# Shaping an antibody against a DUF4286 family protein

The target is a DUF4286 family protein from unclassified Betaproteobacteria: MKTRTLLLLRFNIVAEKEDELNKWYDEVHLPSVVACPGFLSGRRFRANTLPTKAKGINVGKVAKYMTLYELESPAAYETKEFQQARGFREFVPFLSDVTLEMYEEIKCIEKEE

The starting binder is an antibody Fv: VH: EVKLVESEGGLVQPGSSMKFSCTASGFTFSLAFMAWVRQVPGKGLEWVANIGALGTSTDYLDSLKSRFIISRDNAKNILYLQMSSLKSEDTATYYCARDYLGPFLQYWGQGTTLTVSS VL: DIVMTQSQKFMSTSVGDRVSVTCKASQNVKDFLAWYQQKPGQSPKALIYSAVFRASGVPDRFTGSGSGTDFTLTINNVQSEDLAYFCQQTFSGKRTFGGGTKLEIK

Structure prediction before any mutation:
Amino acid sequence: MKTRTLLLLRFNIVAEKEDELNKWYDEVHLPSVVACPGFLSGRRFRANTLPTKAKGINVGKVAKYMTLYELESPAAYETKEFQQARGFREFVPFLSDVTLEMYEEIKCIEKEE
Amino acid sequence: EVKLVESEGGLVQPGSSMKFSCTASGFTFSLAFMAWVRQVPGKGLEWVANIGALGTSTDYLDSLKSRFIISRDNAKNILYLQMSSLKSEDTATYYCARDYLGPFLQYWGQGTTLTVSS
Amino acid sequence: DIVMTQSQKFMSTSVGDRVSVTCKASQNVKDFLAWYQQKPGQSPKALIYSAVFRASGVPDRFTGSGSGTDFTLTINNVQSEDLAYFCQQTFSGKRTFGGGTKLEIK
Repeated sequence: MKTRTLLLLRFNIVAEKEDELNKWYDEVHLPSVVACPGFLSGRRFRANTLPTKAKGINVGKVAKYMTLYELESPAAYETKEFQQARGFREFVPFLSDVTLEMYEEIKCIEKEE
Repeated sequence: EVKLVESEGGLVQPGSSMKFSCTASGFTFSLAFMAWVRQVPGKGLEWVANIGALGTSTDYLDSLKSRFIISRDNAKNILYLQMSSLKSEDTATYYCARDYLGPFLQYWGQGTTLTVSS
Repeated sequence: DIVMTQSQKFMSTSVGDRVSVTCKASQNVKDFLAWYQQKPGQSPKALIYSAVFRASGVPDRFTGSGSGTDFTLTINNVQSEDLAYFCQQTFSGKRTFGGGTKLEIK
């Protein structure tokens, strides 16, 4: 049985560095990280605008950007290649609300044709 | 808010063992690479050991490798340094430090002092 | 092991001066180099990472340069509390430091 491990990164970026970060991330960083042993894919997301008045739901702080990496296992996070590829270079001082989380898949159902 | 708090230091005799702990909060400890760095009074910084996020990848200063063990408890958010066969030259302030967003030590604890007195 | 050498152990200077602190690696570490500052009685603080980028809250009078084996931290407008500076290579898992450079302010 092949189970997915997900590495989830969220962050905000100051407006003045946003375009520059996105270009670097898309063209350099994302490909470099996905090339590391044990990384299967990487996808970047921008937050949608959602209603903030949902009853019974705690609408917490929302980071504008999210990256989702699929890993073969948690061991992919520890490789020498990843230790050199990770990090935000010149953008570190301009980030806020950074979270990093790892999840293991517990159930998967795929829709049939 | 990021916090790294080292356990209380001490005075021990040569040949003794000592274990330091560093309690972490304010970040996802289980995904941080952690380090111990020491400083002999009046001297420079000396890297002691690194540990990867899973606790299985470790690196040590060669001269300390046989006597020092870095470890972590990700359920409790604690980093450890076990020191054995202590010598007077191990007298130093020991810092717990965090590498979370890229390969450098972004945050350091306040340090804890070990004195090994003959 | 990668040996990091800061050839100047002490440097005499005056408030307002421009000083350059050098660091040499025994092998190519690309841009995986950090600089730390330590004031008396305090923990070290990150100044520069990836050879050239300032950490959060670091004033622009601190500038990092170099790559490969030769690195420089330039400090403009030296302040009375500027004290000790350490380089560290972060290329390998054995994250070794230079011996440090202490500024002696006249």

The site combines helical residues (Y77, E78, Q83, Q84), a loop around R86–E90 and a strand at T99–M102. Target residues have no prefix, while H: and L: mark the binder's heavy and light chains, each numbered sequentially. Every structure and change in binding here comes from computation, not measurement.

## Trial 1

Q: What follows from H:A53→W in CDR-H2 with H:D99→S in CDR-H3?

A: A large predicted loss, so the starting design remains the reference. H:A53 originally rests against Y77, and H:D99 forms a salt bridge with R86. The variant cannot be placed reliably, leaving crowding and lost charge pairing as possible causes.

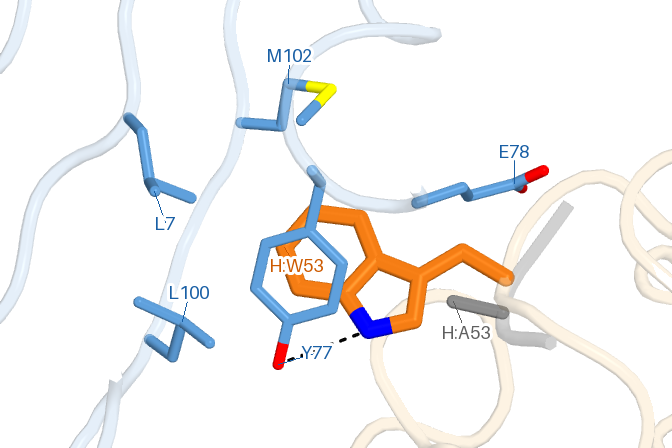
H:A53→W near Y77, E78 and M102, with the old side chain gray, the new orange and target residues blue. Throughout, dashed lines are the polar contacts of just the one model drawn; the description keeps to bonds found in a majority of the models.

## Trial 2

Q: How does H:L54→I in CDR-H2 fare with L:F32→Q in CDR-L1?

A: Predicted binding is reduced. Isoleucine keeps the E78 contacts but loses P74, while glutamine gives up the ring's packing against Q84. The L:D31 salt bridge to R89 also disappears. Either substitution could be responsible.

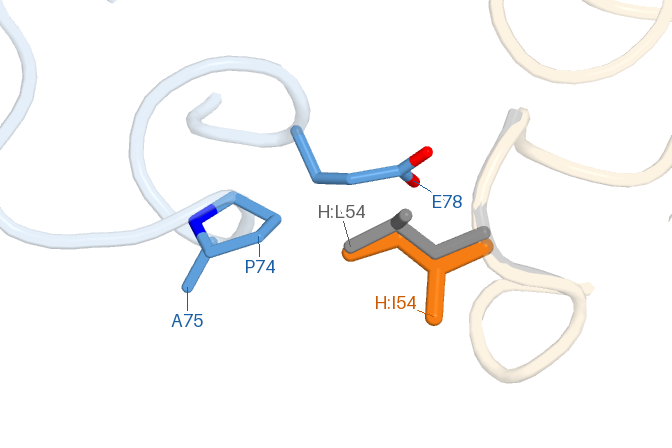
H:L54→I beside P74, A75 and E78.

## Trial 3

Q: What does H:A53→I do alone?

A: Predicted binding is improved, and this becomes the reference. Isoleucine preserves the Y77 contact and backbone hydrogen bond to E78, and adds packing against E78. A moderately larger hydrophobic group probably fills spare room beside the helix.

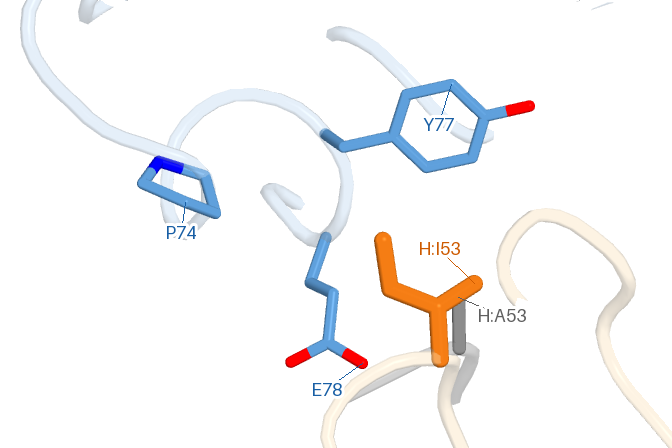
H:A53→I beside P74, Y77 and E78.

## Trial 4

Q: What about H:F33→R in CDR-H1?

A: It is predicted to be harmful. Phenylalanine lies against Y77, E78, Q83 and R86. Arginine pairs with E78 and hydrogen-bonds to Q83, but brings positive charge near R86, and H:L54 loses its hold on E78. These costs may outweigh the new bonds.

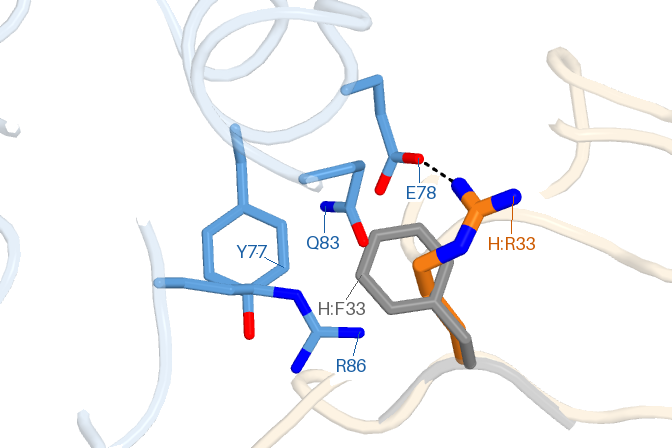
H:F33→R among Y77, E78, Q83 and R86.

## Trial 5

Q: What happens when H:D99→E and L:F32→W enlarge two side chains?

A: The result is a predicted loss. Each keeps its partner, R86 and Q84 respectively. Elsewhere, H:L101 gains contacts with F88 and V92, while H:L31 leaves Y77 and H:Y100 leaves target L100. This mixed exchange offers no clear explanation.

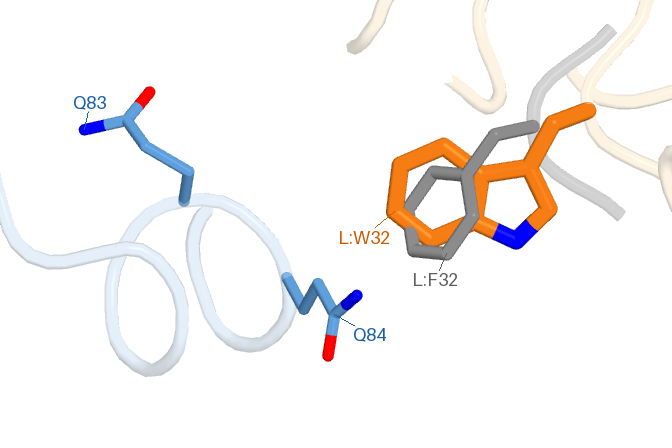
L:F32→W beside Q83 and Q84.

## Trial 6

Q: How do H:S30→Q in CDR-H1 and L:Y49→W in the framework affect binding?

A: They bring a predicted gain, and both enter the reference. Neither residue at H:30 makes a stable contact. Tryptophan spreads across G87, F88 and R89, giving up tyrosine's V92 contact and hydrogen bond to the R89 backbone; the L:D31 salt bridge also goes. Broader packing may help, but the two contributions cannot be separated here.

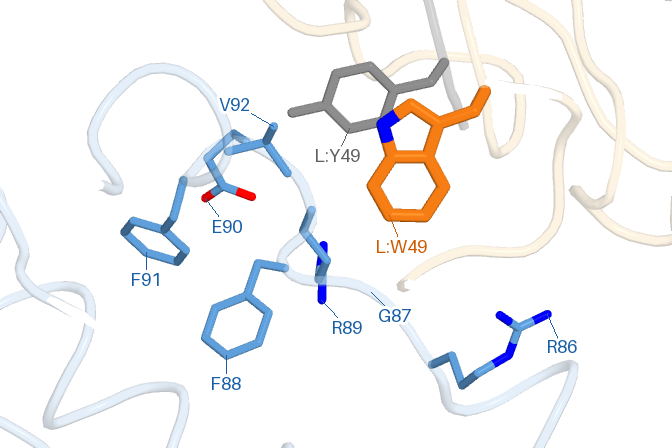
L:Y49→W beside G87, F88, R89 and V92.

## Trial 7

Q: What comes of H:F29→K in CDR-H1?

A: Predicted binding is reduced. Neither side chain engages the target consistently, so the effect is probably indirect, through loop shape. CDR-H3 exchanges some contacts, while H:L31 loses Y77 and H:F33 loses R86.

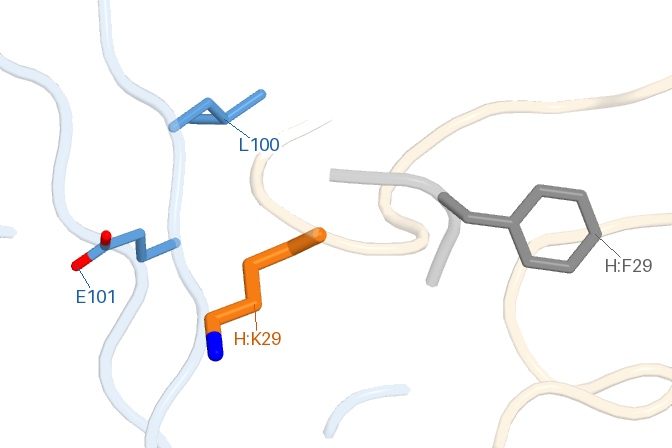
H:F29→K near target L100 and E101, with the old binder overlaid on the new pose.

## Trial 8

Q: What if H:F29→K and H:F33→R come together?

A: The pair is predicted to be helpful and joins the reference. H:K29 now lies against T99 and E101. Its backbone and that of H:L31 hydrogen-bond to the backbone of target L100, replacing the bond from H:T28, and H:Q30 bonds to the V98 backbone. H:R33 keeps Y77 and Q83, leaves R86 and forms a salt bridge with E78.

Each substitution alone gives a predicted loss, so together they probably seat CDR-H1 differently along the strand.

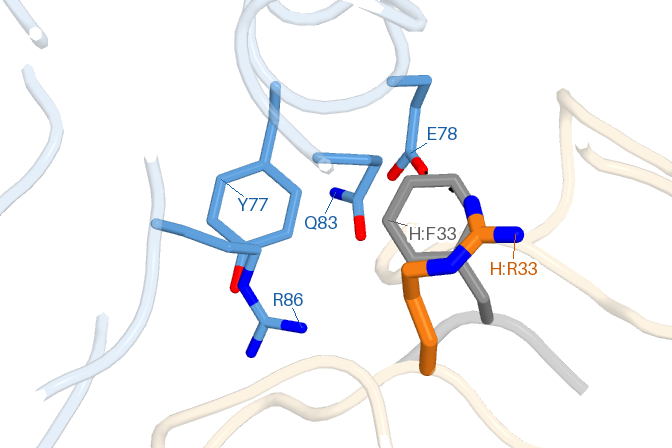
H:F33→R with Y77, E78, Q83 and R86.

## Trial 9

Q: How does the reversal H:R33→F fare alongside H:D99→E?

A: Predicted binding is greatly reduced. Phenylalanine still meets the helix but cannot pair with the charge of E78. Glutamate retains the R86 salt bridge, yet backbone hydrogen bonds from H:G102 to R86 and L:F91 to Q84 vanish. Its extra length may displace neighbours, although neither substitution is isolated.

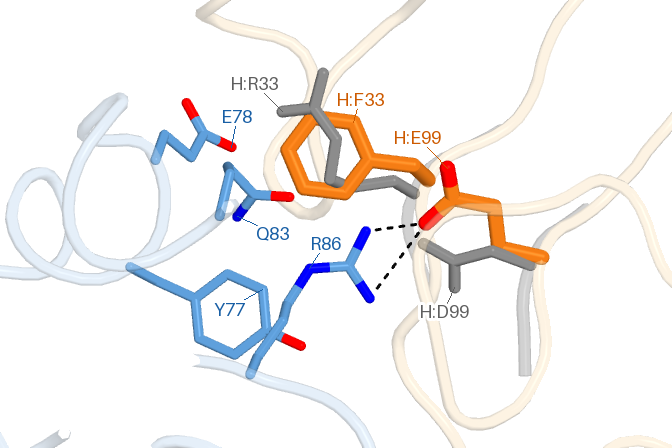
H:R33→F and H:D99→E near Y77, E78, Q83 and R86.

## Trial 10

Q: What results from H:P103→Q in CDR-H3 plus L:F32→Q?

A: The pair is predicted to be very harmful. In the reference, proline only grazes Q83 and R86, and phenylalanine leans on Q84. The variant has no dependable bound model, so a loosened loop and lost aromatic packing remain conjectures.

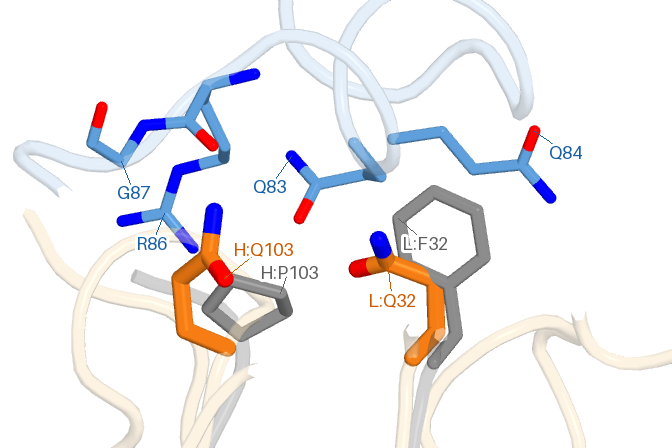
H:P103→Q and L:F32→Q near Q83, Q84 and R86, with the variant overlaid on the earlier pose.

## Trial 11

Q: What do two tyrosines, H:R33→Y and H:L101→Y in CDR-H3, do?

A: They cause a large predicted loss. H:Y33 keeps only Q83. H:Y101 retains V92 and V98 but loses L95 and F88, including the backbone hydrogen bond, suggesting that leucine fits this hydrophobic patch better. H:K29 also comes away from the strand.

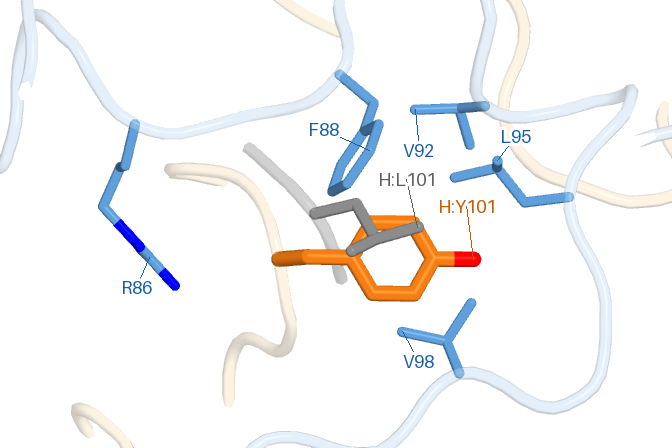
H:L101→Y among F88, V92, L95 and V98.

## Trial 12

Q: And H:R33→P with L:R95→K in CDR-L3?

A: Predicted binding is reduced. Proline touches R86 in place of arginine's contacts with Y77, E78 and Q83. Lysine loses only a glancing contact with Q83, so the heavy-chain substitution seems the likelier cause.

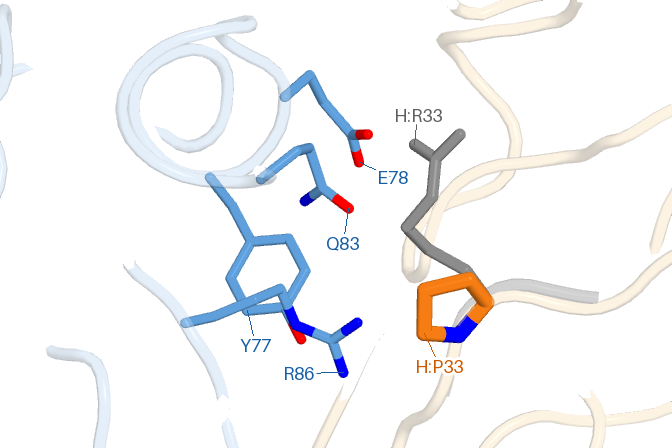
H:R33→P near Y77, E78, Q83 and R86.

## Trial 13

Q: What happens on restoring two starting residues with H:K29→F and H:Q30→S?

A: A large predicted loss follows. Both positions let go of the V98–E101 stretch, and H:L31 loses its backbone bond to target L100. New contacts elsewhere apparently cannot replace this pairing along the strand.

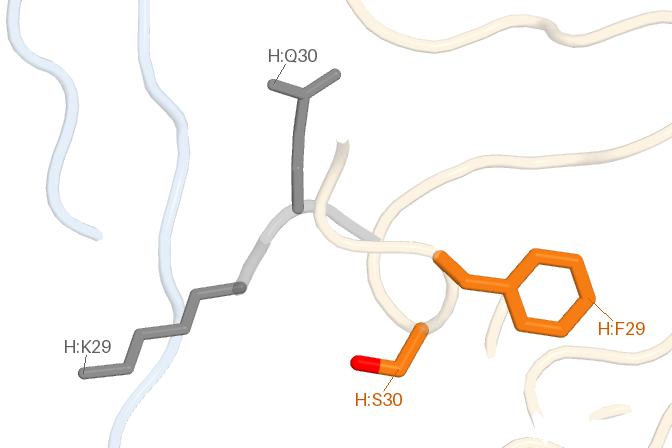
H:K29→F and H:Q30→S, with the old binder overlaid on the new pose and no target residue near enough to draw.

## Trial 14

Q: How does H:Y100→L in CDR-H3 turn out?

A: Predicted binding is essentially unchanged, and the reference keeps tyrosine. Packing against V92 and V98 gives way to a backbone hydrogen bond with R86, while H:L31 gains M102 and H:L101 loses packing against F88. These exchanges may roughly cancel.

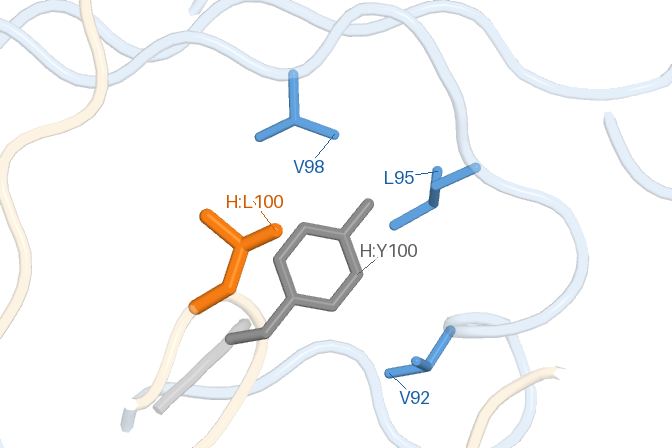
H:Y100→L near V92, L95 and V98.

## Trial 15

Q: What about replacing glycines with H:G52→P in CDR-H2 and H:G102→D in CDR-H3?

A: Predicted binding is sharply reduced. Proline meets E78 more fully. Aspartate touches G87 and bonds to the F88 and R89 backbones, replacing glycine's bond to R86. However, H:L31 loses its backbone bond to target L100, and H:R33 leaves Y77. Glycine's flexibility or small size may help seat the loops.

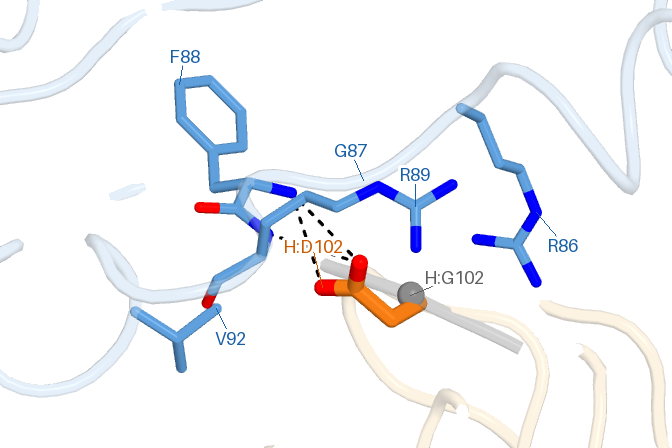
H:G102→D beside R86, G87, F88 and R89.

## Trial 16

Q: What does the reversal L:W49→Y do?

A: It is predicted to be harmless, with about the same result as the reference, which keeps tryptophan. Tyrosine trades packing against G87 and F88 for a hydrogen bond to the R89 backbone. This hints that H:Q30 matters in trial 6, although the surrounding design differs.

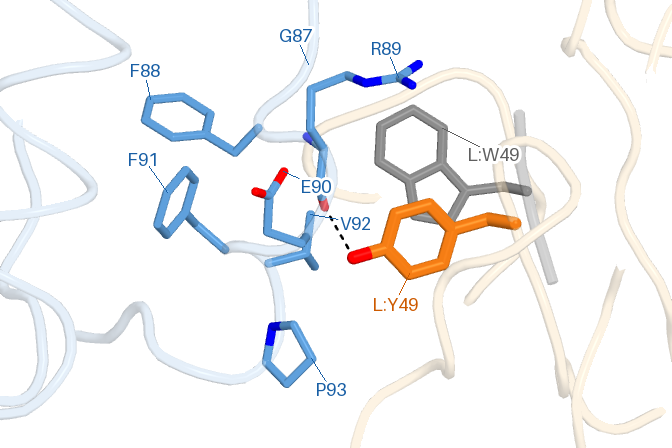
L:W49→Y beside G87, F88, R89 and V92.

## The resulting design

The best design carries H:F29→K, H:S30→Q, H:F33→R, H:A53→I and L:Y49→W. Its interface is confidently modelled, and predicted binding is greatly improved over the start.

Final sequence: VH: EVKLVESEGGLVQPGSSMKFSCTASGFTKQLARMAWVRQVPGKGLEWVANIGILGTSTDYLDSLKSRFIISRDNAKNILYLQMSSLKSEDTATYYCARDYLGPFLQYWGQGTTLTVSS VL: DIVMTQSQKFMSTSVGDRVSVTCKASQNVKDFLAWYQQKPGQSPKALIWSAVFRASGVPDRFTGSGSGTDFTLTINNVQSEDLAYFCQQTFSGKRTFGGGTKLEIK

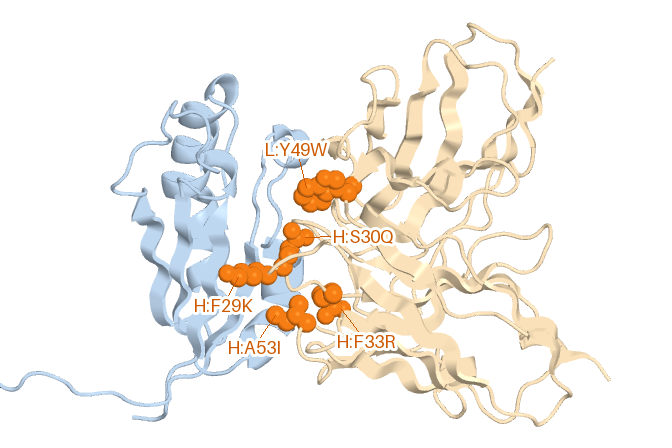
The final complex, with the target pale blue, the binder pale orange and substituted side chains as orange spheres.

## What this target wants

The predictions favor a CDR-H1 that hydrogen-bonds to the target backbone at V98 and L100 while pairing with E78, using H:K29, H:Q30, H:L31 and H:R33 together. Beside Y77, P74 and M102, they favor the medium hydrophobic side chains H:I53 and H:L54.

The best model also keeps the short acid H:D99 at R86, the aliphatic H:L101 in the patch around F88, and the aromatic L:F32 and L:F91 against Q84. H:100 accepts tyrosine or leucine, and L:49 tryptophan or tyrosine.

The predictions argue against introducing H:K29 or H:R33 alone. They also disfavor tryptophan at H:53 and replacing H:G52, H:D99, H:L101, H:G102, H:P103 or L:F32, though those cautions rest on paired substitutions.